The starting design was an antibody Fv modelled against a peptidyl-prolyl cis-trans isomerase from Chloroflexota. Every binding verdict here rests on the interface of a predicted structure, so structures and outcomes alike are computed, not measured.

Target sequence: MDETSTPAPTGTVEGEDPITRSYEAAPEMSIDVARSYEAVIHLDAGDVRVELLPDEAPGYVNNFVFLAQNDFFDGLTFHRVVPGFVAQGGDPTGSGFGGPGYGLEEESNRLTFEPGVLSMAKSAAGVSGSQFFVTLGPAPHLNGDFTVFGRVTEGLELLEALGARNPETAEESGVVIQDIEIIEGGQS

Starting design: VH: QVQLRESGPGLVKPSQTLSLTCTVSGDSITSVRYTWNWIRQRPGRGLEWIGYIYGNVIKNYNPSLRSRIAISLETAKNQLSLRLSSVSAADTAIYYCARVRLNYRGIRIHFSVDFWGQGTLVTVSS VL: DIQMTQSPSSLSASVGDRVTITCRASHNISSSLNWYQQKPGKAPKLLIYAASNLQSGVPSRFSGSGSRTDFTLTISSLQPEDFAAYYCQQLNPRGSTFGQGTRLEIK

A model of the two together, with the target as the first chain:
Amino acid sequence: MDETSTPAPTGTVEGEDPITRSYEAAPEMSIDVARSYEAVIHLDAGDVRVELLPDEAPGYVNNFVFLAQNDFFDGLTFHRVVPGFVAQGGDPTGSGFGGPGYGLEEESNRLTFEPGVLSMAKSAAGVSGSQFFVTLGPAPHLNGDFTVFGRVTEGLELLEALGARNPETAEESGVVIQDIEIIEGGQS
Amino acid sequence: QVQLRESGPGLVKPSQTLSLTCTVSGDSITSVRYTWNWIRQRPGRGLEWIGYIYGNVIKNYNPSLRSRIAISLETAKNQLSLRLSSVSAADTAIYYCARVRLNYRGIRIHFSVDFWGQGTLVTVSS
Amino acid sequence: DIQMTQSPSSLSASVGDRVTITCRASHNISSSLNWYQQKPGKAPKLLIYAASNLQSGVPSRFSGSGSRTDFTLTISSLQPEDFAAYYCQQLNPRGSTFGQGTRLEIK
């Protein structure tokens, strides 16, 4: 069976894990941008609550909601942590090489990188479909280059307390994301 | 101390399958930190990426060669392999195996070949 | 499909000269550009990664700059061992493309 690195394995990998970690394409829009969305990142140490910003980055929010609701992030890790800068996760391989088999079309907004904002990582292949980061300090050098699609409303200190982890050299797994729960509210 | 050594027949006849092995020492072929790549250099031409494998979970191939390539790992021997089917004179080249690492610079993810094998010449001729 | 174009294709220079080699990408690759040196009969060797970062063990006379589509490798004062071929490369999870190479020869 022939597979690719930006993997959309057709012929679904059958196995013992019920979670789909590879898709052929980004999901179609299914969120209502007029509603409120909250992501609750469940860690062993507690919860990190993130207000998602569907009117500011609809495609990014739609994708994050889709993956969370399909349990994509369950058991993944914060594989890269740079204290005072970012906590990065959402890679199914835990290494930095992985993604969900697709990338996202770039979206732009005027939001700035204050501490506690959620955004997607990039490579030369473009915006990652699943690798996200939360800022742990001001990152004004990212303004205009990356896109904020969420804000931490509670629990940033739990991410600030993560120990440094460099996936280029680390020997132990990163801190586990138990799951990411999506709470949909009324019209915003 | 990572070393990569290519081996295989130096001469292959047209329409046959080219088969190469890369033996890796000083590192595990299943390491989560690297992808394992094949790159070739045809006479009078530059370098051409063939494809990579990451553990036994991700493979990606150069679209121009994809229908003819198979890259695999033999983990018991710590080896990377390349099979290239239906070869012609245009496939005559020095074939390199290569280790690619990931580097973070800020939030951006970058990739580079940090170790190359010494290369093996494969000639496709009657 | 990202094309990488190097300029010049060959260059003659003397020991001590400052040399500049350029690489242009057909698409915005941000700073995901690597430079390699290849001596005759040898495998390539990584010099610069992510446009401007010097690989461990590479002399400081080598430097890289640029972003988006236009990139430059500079050798500030050529040494005899620097006469070689030089290649730029973009590399991402979907694949890789190299420039056609620049031969740097002694004048």
């Amino acid at each position: 069976m022939d597979e690719t690195s930006t993997p959309a394995p057709t012929g679904t990998v059958e196995g013992e894990d019920p979670i789909t970690r590879s898709y052929e394409a980004a999901p179609e829009m299914s969120i209502d941008v007029a509603r409120s969305y909250e992501a609750v990142i469940h860690l062993d140490a507690g919860d990190v609550r993130v207000e998602l910003l569907p009117d500011e980055a609809p495609g990014y929010v739609n994708n994050f909601v889709f993956l969370a609701q399909n349990d994509f992030f369950d058991g993944l890790t914060f594989h890269r942590v740079v204290p005072g800068f970012v906590a990065q996760g959402g890679d199914p391989t835990g290494s930095g090489f992985g993604g969900p088999g697709y990338g996202l079309e770039e979206e732009s907004n005027r939001l700035t990188f204050e501490p506690g904002v959620l955004s997607m990582a990039k490579s030369a292949a473009g915006v990652s479909g699943s690798q996200f980061f939360v800022t742990l300090g001001p990152a004004p050098h990212l303004n205009g280059d990356f896109t904020v699609f969420g804000r931490v409303t509670e629990g940033l200190e739990l991410l600030e307390a993560l120990g440094a982890r460099n996936p280029e050299t680390a020997e132990e797994s990163g801190v586990v994301i138990q799951d990411i729960e999506i709470i949909e509210g009324g019209q915003s | 101390q990572v070393q990569l050594r290519e081996s295989g027949p130096g001469l292959v006849k047209p329409s046959q399958t080219l088969s190469l092995t890369c033996t890796v020492s000083g590192d595990s072929i299943t390491s989560v930190r690297y992808t394992w790549n094949w790159i070739r250099q045809r006479p009078g031409r530059g370098l051409e990426w063939i494809g990579y494998i990451y553990g036994n979970v991700i493979k990606n191939y150069n679209p121009s060669l994809r229908s003819r390539i198979a890259i695999s790992l033999e983990t018991a021997k710590n080896q990377l392999s390349l099979r290239l089917s239906s070869v012609s004179a245009a496939d005559t080249a020095i074939y390199y195996c290569a280790r690619v690492r990931l580097n973070y610079r800020g939030i951006r993810i970058h990739f580079s070949v940090d170790f190359w094998g010494q290369g093996t010449l494969v000639t496709v001729s009657s | 499909d990202i094309q990488m174009t190097q300029s010049p294709s060959s260059l003659s220079a003397s020991v001590g000269d400052r040399v500049t080699i350029t690489c242009r990408a057909s698409h915005n690759i941000s700073s995901s550009l690597n430079w390699y040196q290849q001596k005759p009969g040898k495998a390539p060797k990584l010099l610069i990664y992510a446009a401007s970062n010097l690989q461990s063990g590479v002399p400081s006379r080598f430097s890289g700059s640029g972003s988006r589509t236009d990139f430059t490798l500079t050798i500030s004062s050529l040494q005899p061992e620097d006469f070689a071929a030089y290649y730029c490369q973009q590399l991402n999870p979907r694949g890789s493309t190299f420039g056609q190479g620049t031969r740097l020869e002694i004048k």

Numbering is sequential along each chain. Binder residues carry the prefix VH or VL, and unprefixed residues belong to the target.

CDR-H3 made the most extensive contact. VH Y104 hydrogen-bonded to H79 and packed on R80 and P167, while VH I107 lay against V86, F133 and F146. The backbones of VH G106 and VH I109 bonded to R80 and K122, respectively. Nearby, VH T35, VH Y54, VH L102 and VH F111 gathered around F97, which sits in a target loop. VH R33 reached the backbone of T169 and A170, and the light chain rested on A124 and A125.

## Round 1: VH R108D

The VH R108D variant probably bound the target about as well as the starting design. In CDR-H3, the arginine had formed a salt bridge with D145 and packed on F146, but it also sat close to the like charge of K122. Aspartate only grazed K122 and F146. Relief of that repulsion may have offset the loss of the bridge and the packing. The starting design remained the running best.

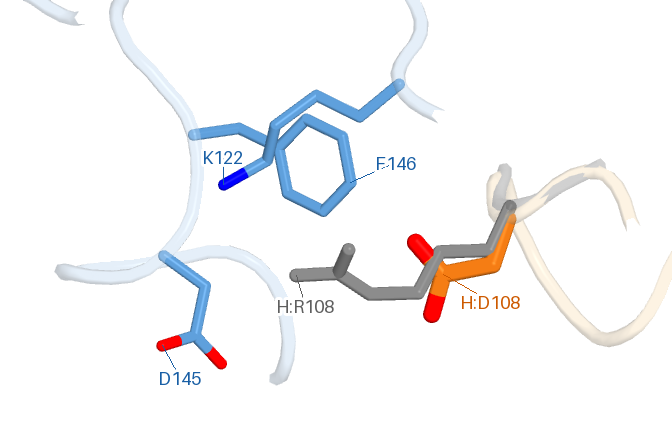
VH R108D with target K122, D145 and F146, showing the old side chain in gray, the new one in orange and the target's residues in blue. Here and below, any dashes link polar atoms that lie close in one sampled model; a bond that most other predictions lack is treated as absent in the text.

## Round 2: VH Y54M + VH V100L

There was reason to expect that VH Y54M + VH V100L made binding weaker. In CDR-H2, methionine kept the tyrosine's packing on T93 and F97 but lost its hydrogen bond to S95. In CDR-H3, leucine packed on F97, which valine had only brushed. VH Y104 also lost its bond to H79. A flexible methionine may be a poor stand-in for a flat ring, though the two substitutions could not be judged separately. Neither was kept.

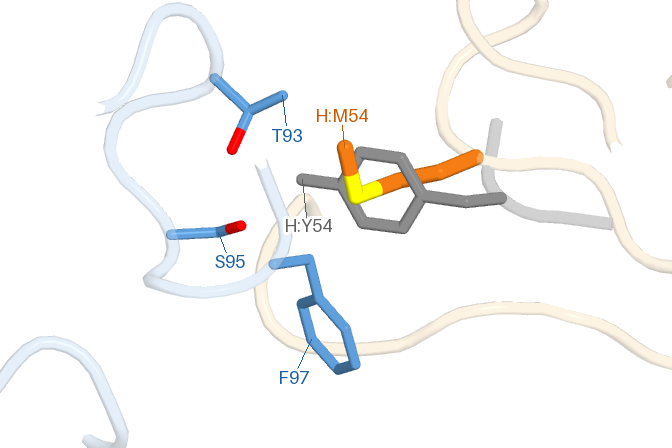
VH Y54M with target T93, S95 and F97.

## Round 3: VH Y52N

Relative to the running best, VH Y52N did not appreciably alter the predicted association with the target. Neither tyrosine nor asparagine made steady contact with the target from this CDR-H2 position, which plausibly explains why a large change in side chain mattered so little. The tyrosine stayed.

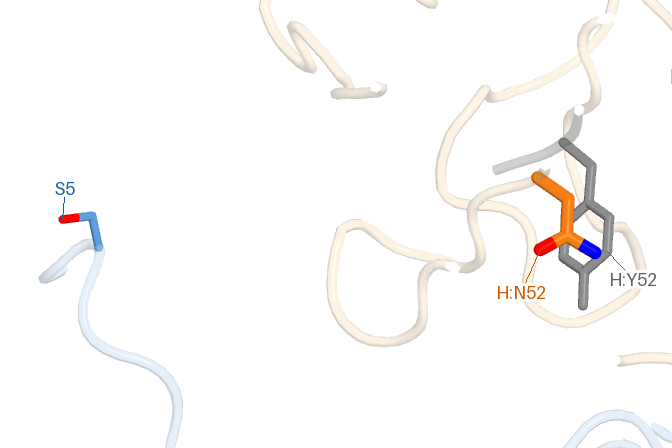
VH Y52N with target S5.

## Round 4: VL N92Y

Our model estimated that VL N92Y diminished binding. Asparagine in CDR-L3 had packed on A124 and A125, and tyrosine packed on the same pair, so the contacts did not explain the decline. The larger ring found no new partner, and the substitution was dropped.

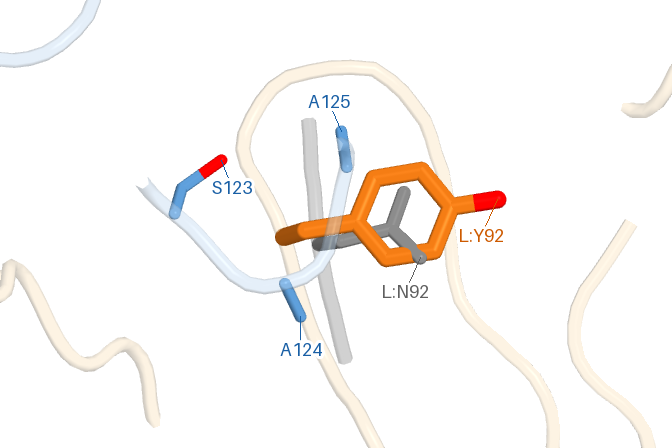
VL N92Y with target S123, A124 and A125.

## Round 5: VH V57Q + VH N103R

Our model suggested that VH V57Q + VH N103R had little effect on recognition of the target. VH position 57, in CDR-H2, had no lasting target contact with either side chain. In CDR-H3, arginine skimmed E168 just as asparagine had, and the opposite charges formed no salt bridge. The starting design was still the running best.

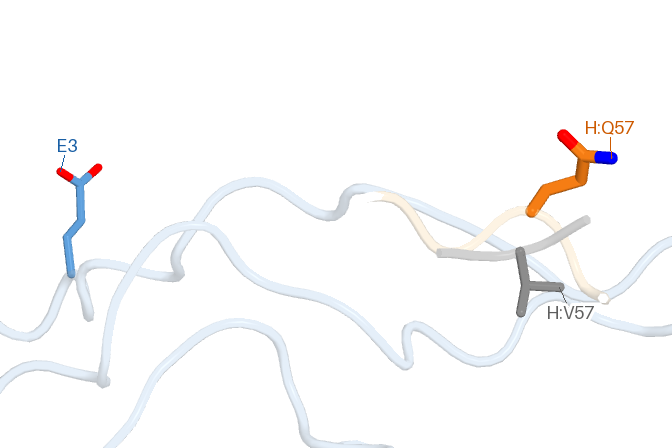
VH V57Q with target E3.

## Round 6: VH I107G + VH R108F

The VH I107G + VH R108F variant probably bound the target better. Glycine gave up the isoleucine's packing on V86, F133 and F146 and instead made a backbone-to-backbone hydrogen bond with K122. Phenylalanine lost the salt bridge to D145 but packed on both K122 and F146. New packing also appeared between VH I109 and A121, VH Y54 and S95, and VH I58 and T93.

Glycine's freedom may have let CDR-H3 settle against the target backbone, while an uncharged ring could lie along the lysine without repelling it. Removing the positive charge had not been enough in round 1, but the share due to each substitution here remained unknown. The pair became the running best.

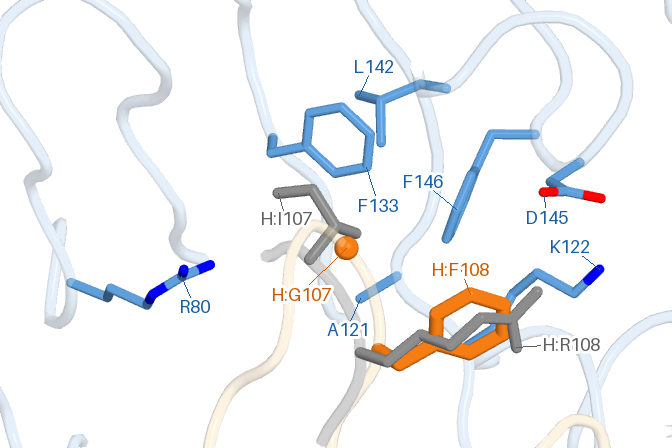
VH I107G + VH R108F with target R80, A121, K122, F133, L142, D145 and F146.

## Round 7: VH Y54R

There was reason to expect that VH Y54R made binding much weaker. The tyrosine had packed on T93, S95 and F97. Arginine still hydrogen-bonded to S95 and packed on F97, but its packing on T93 and S95 was gone, as was that of VH I58 on T93. New contacts from VH R33 to the P167 backbone and from VH Y104 to Q88 did not compensate.

Taken with round 2, this suggested that the site suits a neutral aromatic ring, and that supplying the hydrogen bond is not sufficient. The tyrosine was retained.

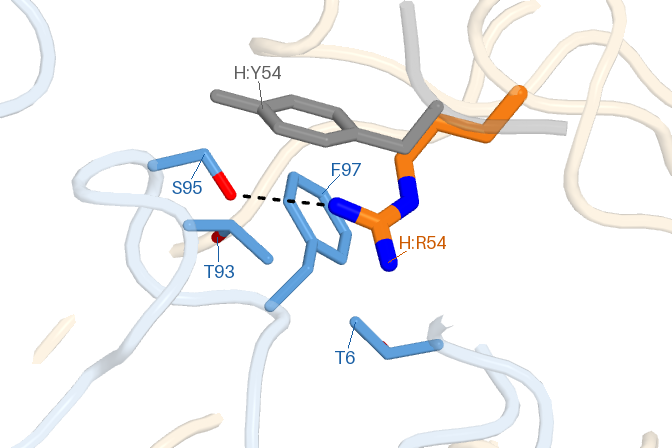
VH Y54R with target T6, T93, S95 and F97.

## Round 8: VH V32I + VH T35S

Relative to the running best, VH V32I + VH T35S strengthened the predicted association. Both positions lie in CDR-H1. Valine had made only glancing contact with S95 and F97, whereas isoleucine hydrogen-bonded to S95 through its backbone. Serine packed on F97 as threonine had. Elsewhere, VH Y104 gained packing on Q88, while VH Y54 stopped packing on S95 and VH I58 left T93.

Since the new bond came from the backbone, a small repositioning of the loop seemed a likelier cause than any direct contact by the extra carbon of isoleucine. Neither substitution was tested alone, and both were carried forward.

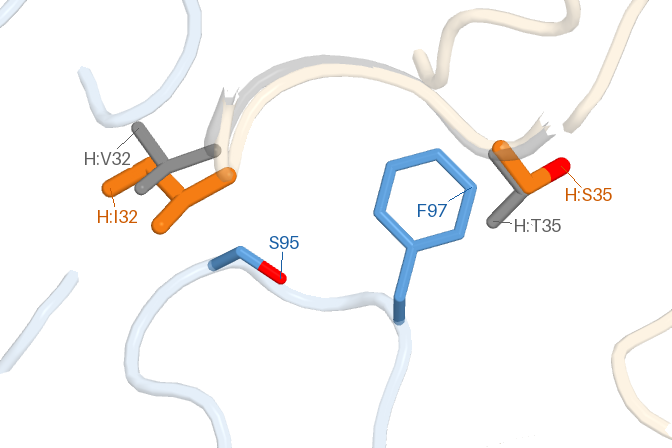
VH V32I + VH T35S with target S95 and F97.

## Round 9: VH S35D + VH V100D

Our model estimated that VH S35D + VH V100D greatly diminished binding. The serine had packed on F97, and the valine lay at the edge of the same ring. The variant could not be placed reliably on the target, so its contacts were unknown. Two carboxylates beside a nonpolar ring would be costly to strip of water and could repel each other, which may account for the result. The pair was discarded.

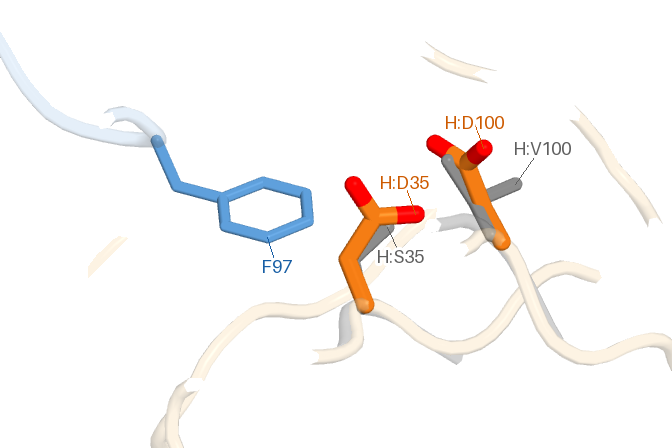
VH S35D + VH V100D, laid onto the earlier design's pose, with target F97.

## Round 10: VH Y61W + VL S32P

Our model suggested that VH Y61W + VL S32P hindered recognition of the target. VH position 61, in CDR-H2, stayed out of steady contact, and proline in CDR-L1 packed on A124 as serine had. The contacts therefore offered no explanation. Proline's constraint on the backbone or tryptophan's bulk could have disturbed the Fv itself. The running best was unchanged.

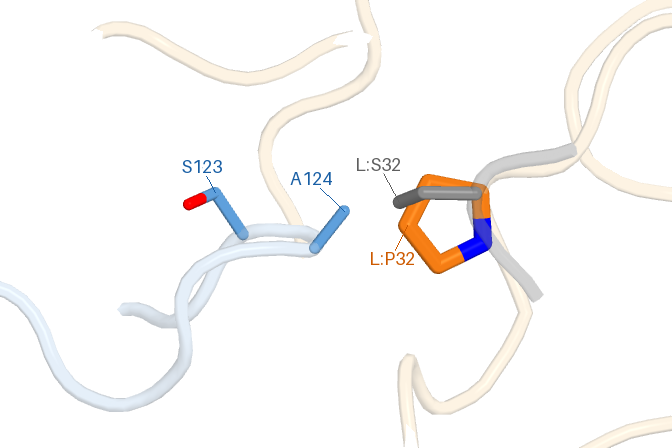
VL S32P with target S123 and A124.

## Round 11: VH S35W + VL R94H

The VH S35W + VL R94H variant probably bound the target far worse. Beforehand, the serine had packed on F97, and the arginine in CDR-L3 had only lightly touched A125. Afterwards, no dependable pose emerged. Threonine and serine had both fitted at VH position 35, so crowding of F97 by tryptophan was a reasonable suspicion, although the histidine could have contributed. Neither substitution was adopted.

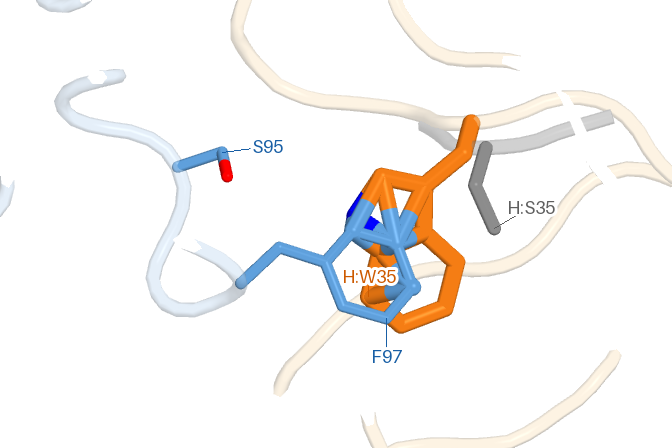
VH S35W with target S95 and F97.

## Round 12: VH Y54S + VH L102F

There was reason to expect that VH Y54S + VH L102F made binding weaker. Serine kept the packing on T93 but lost both F97 and the hydrogen bond to S95. In CDR-H3, leucine had packed on G96 and F97, and phenylalanine spread across S95, F97, P167 and E168.

The surrounding contacts shifted too. VH N56 and VH I58 reached P92, and VH N56 also packed on T93, but VH R33 lost its bond to the A170 backbone, VH Y104 left Q88 and VH I109 left A121. The result fitted a preference for tyrosine at VH position 54, though the bulkier phenylalanine might also have displaced its neighbours. The pair was set aside.

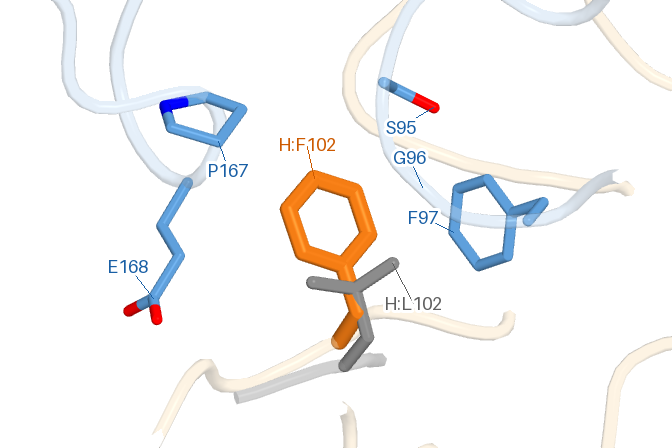
VH L102F with target S95, G96, F97, P167 and E168.

## Round 13: VH L102S

Relative to the running best, VH L102S strengthened the predicted association. Serine traded the leucine's packing on G96 and F97 for a hydrogen bond to the S95 backbone. VH I58 and VH V100 now packed on F97, and VH Y54 packed on S95 again, although VH I32 and VH Y54 both lost their hydrogen bonds to S95.

A small polar side chain apparently suited the exposed backbone of this target loop and left room for other residues to close around F97. That reading was also compatible with the phenylalanine result in round 12. This variant became the running best.

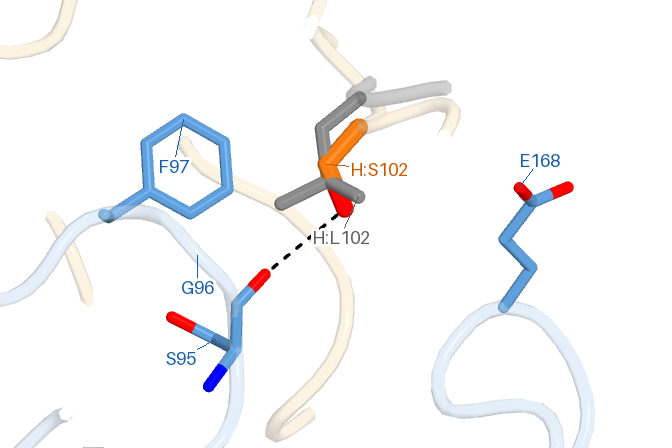
VH L102S with target S95, G96, F97 and E168.

## Round 14: VL P93S

Our model estimated that VL P93S diminished binding. Proline in CDR-L3 packed on F97 in the running best, and serine did too, while VH Y54 regained its hydrogen bond to S95. These contacts did not account for the loss. Proline may have held the loop in a useful shape or offered F97 a better nonpolar surface, and it was kept.

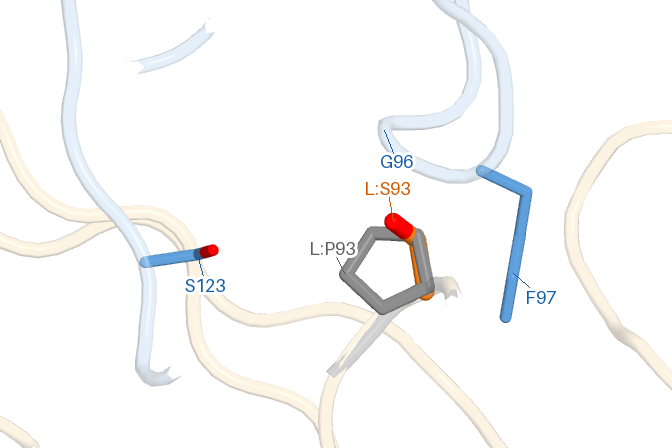
VL P93S with target G96, F97 and S123.

## The best design and what the target wants

The best design overall came from round 13. It carried VH V32I + VH T35S + VH L102S + VH I107G + VH R108F, with VL unchanged. It was predicted to bind far better than the starting design, and its interface was modelled with confidence.

Final design: VH: QVQLRESGPGLVKPSQTLSLTCTVSGDSITSIRYSWNWIRQRPGRGLEWIGYIYGNVIKNYNPSLRSRIAISLETAKNQLSLRLSSVSAADTAIYYCARVRSNYRGGFIHFSVDFWGQGTLVTVSS VL: DIQMTQSPSSLSASVGDRVTITCRASHNISSSLNWYQQKPGKAPKLLIYAASNLQSGVPSRFSGSGSRTDFTLTISSLQPEDFAAYYCQQLNPRGSTFGQGTRLEIK

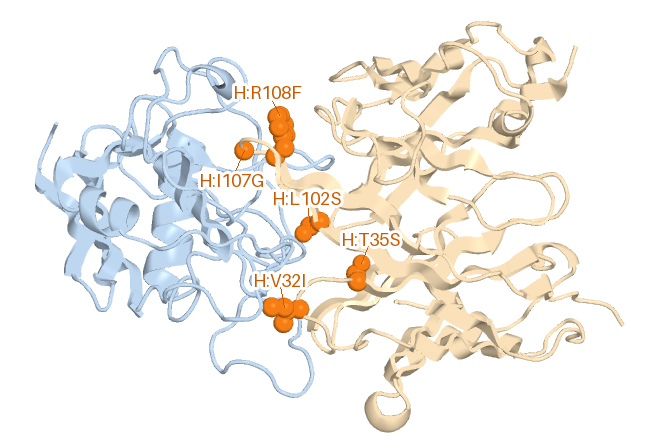
The whole final complex, with the target in pale blue, the binder in pale orange and the side chains that differ from the start as orange spheres.

The predictions favored an uncharged, closely fitted enclosure for F97, formed by VH S35, VH Y54, VH I58, VH V100, VH F111 and VL P93. They preferred tyrosine at VH position 54, seemingly more for its ring than its hydrogen bond, and proline at VL position 93. A small side chain suited VH position 35, alongside VH I32, and a small hydrogen-bonding one suited VH position 102, facing the S95 backbone.

At K122, they favored backbone bonds from VH G107 and VH I109, with an aromatic VH F108 against K122 and F146. VH Y104 bridged H79, R80, Q88 and P167, VH G106 bonded to R80, and VH R33 engaged the stretch from E168 to E171. These three were never varied, so their value was inferred only from contacts.

The predictions argued against arginine at VH position 54 and, on the evidence of paired substitutions, against acidic residues beside F97 or a bulky one at VH position 35. At A124 and A125, they favored leaving VL S32 and VL N92 in place, while substitutions at positions with little target contact brought no predicted gain.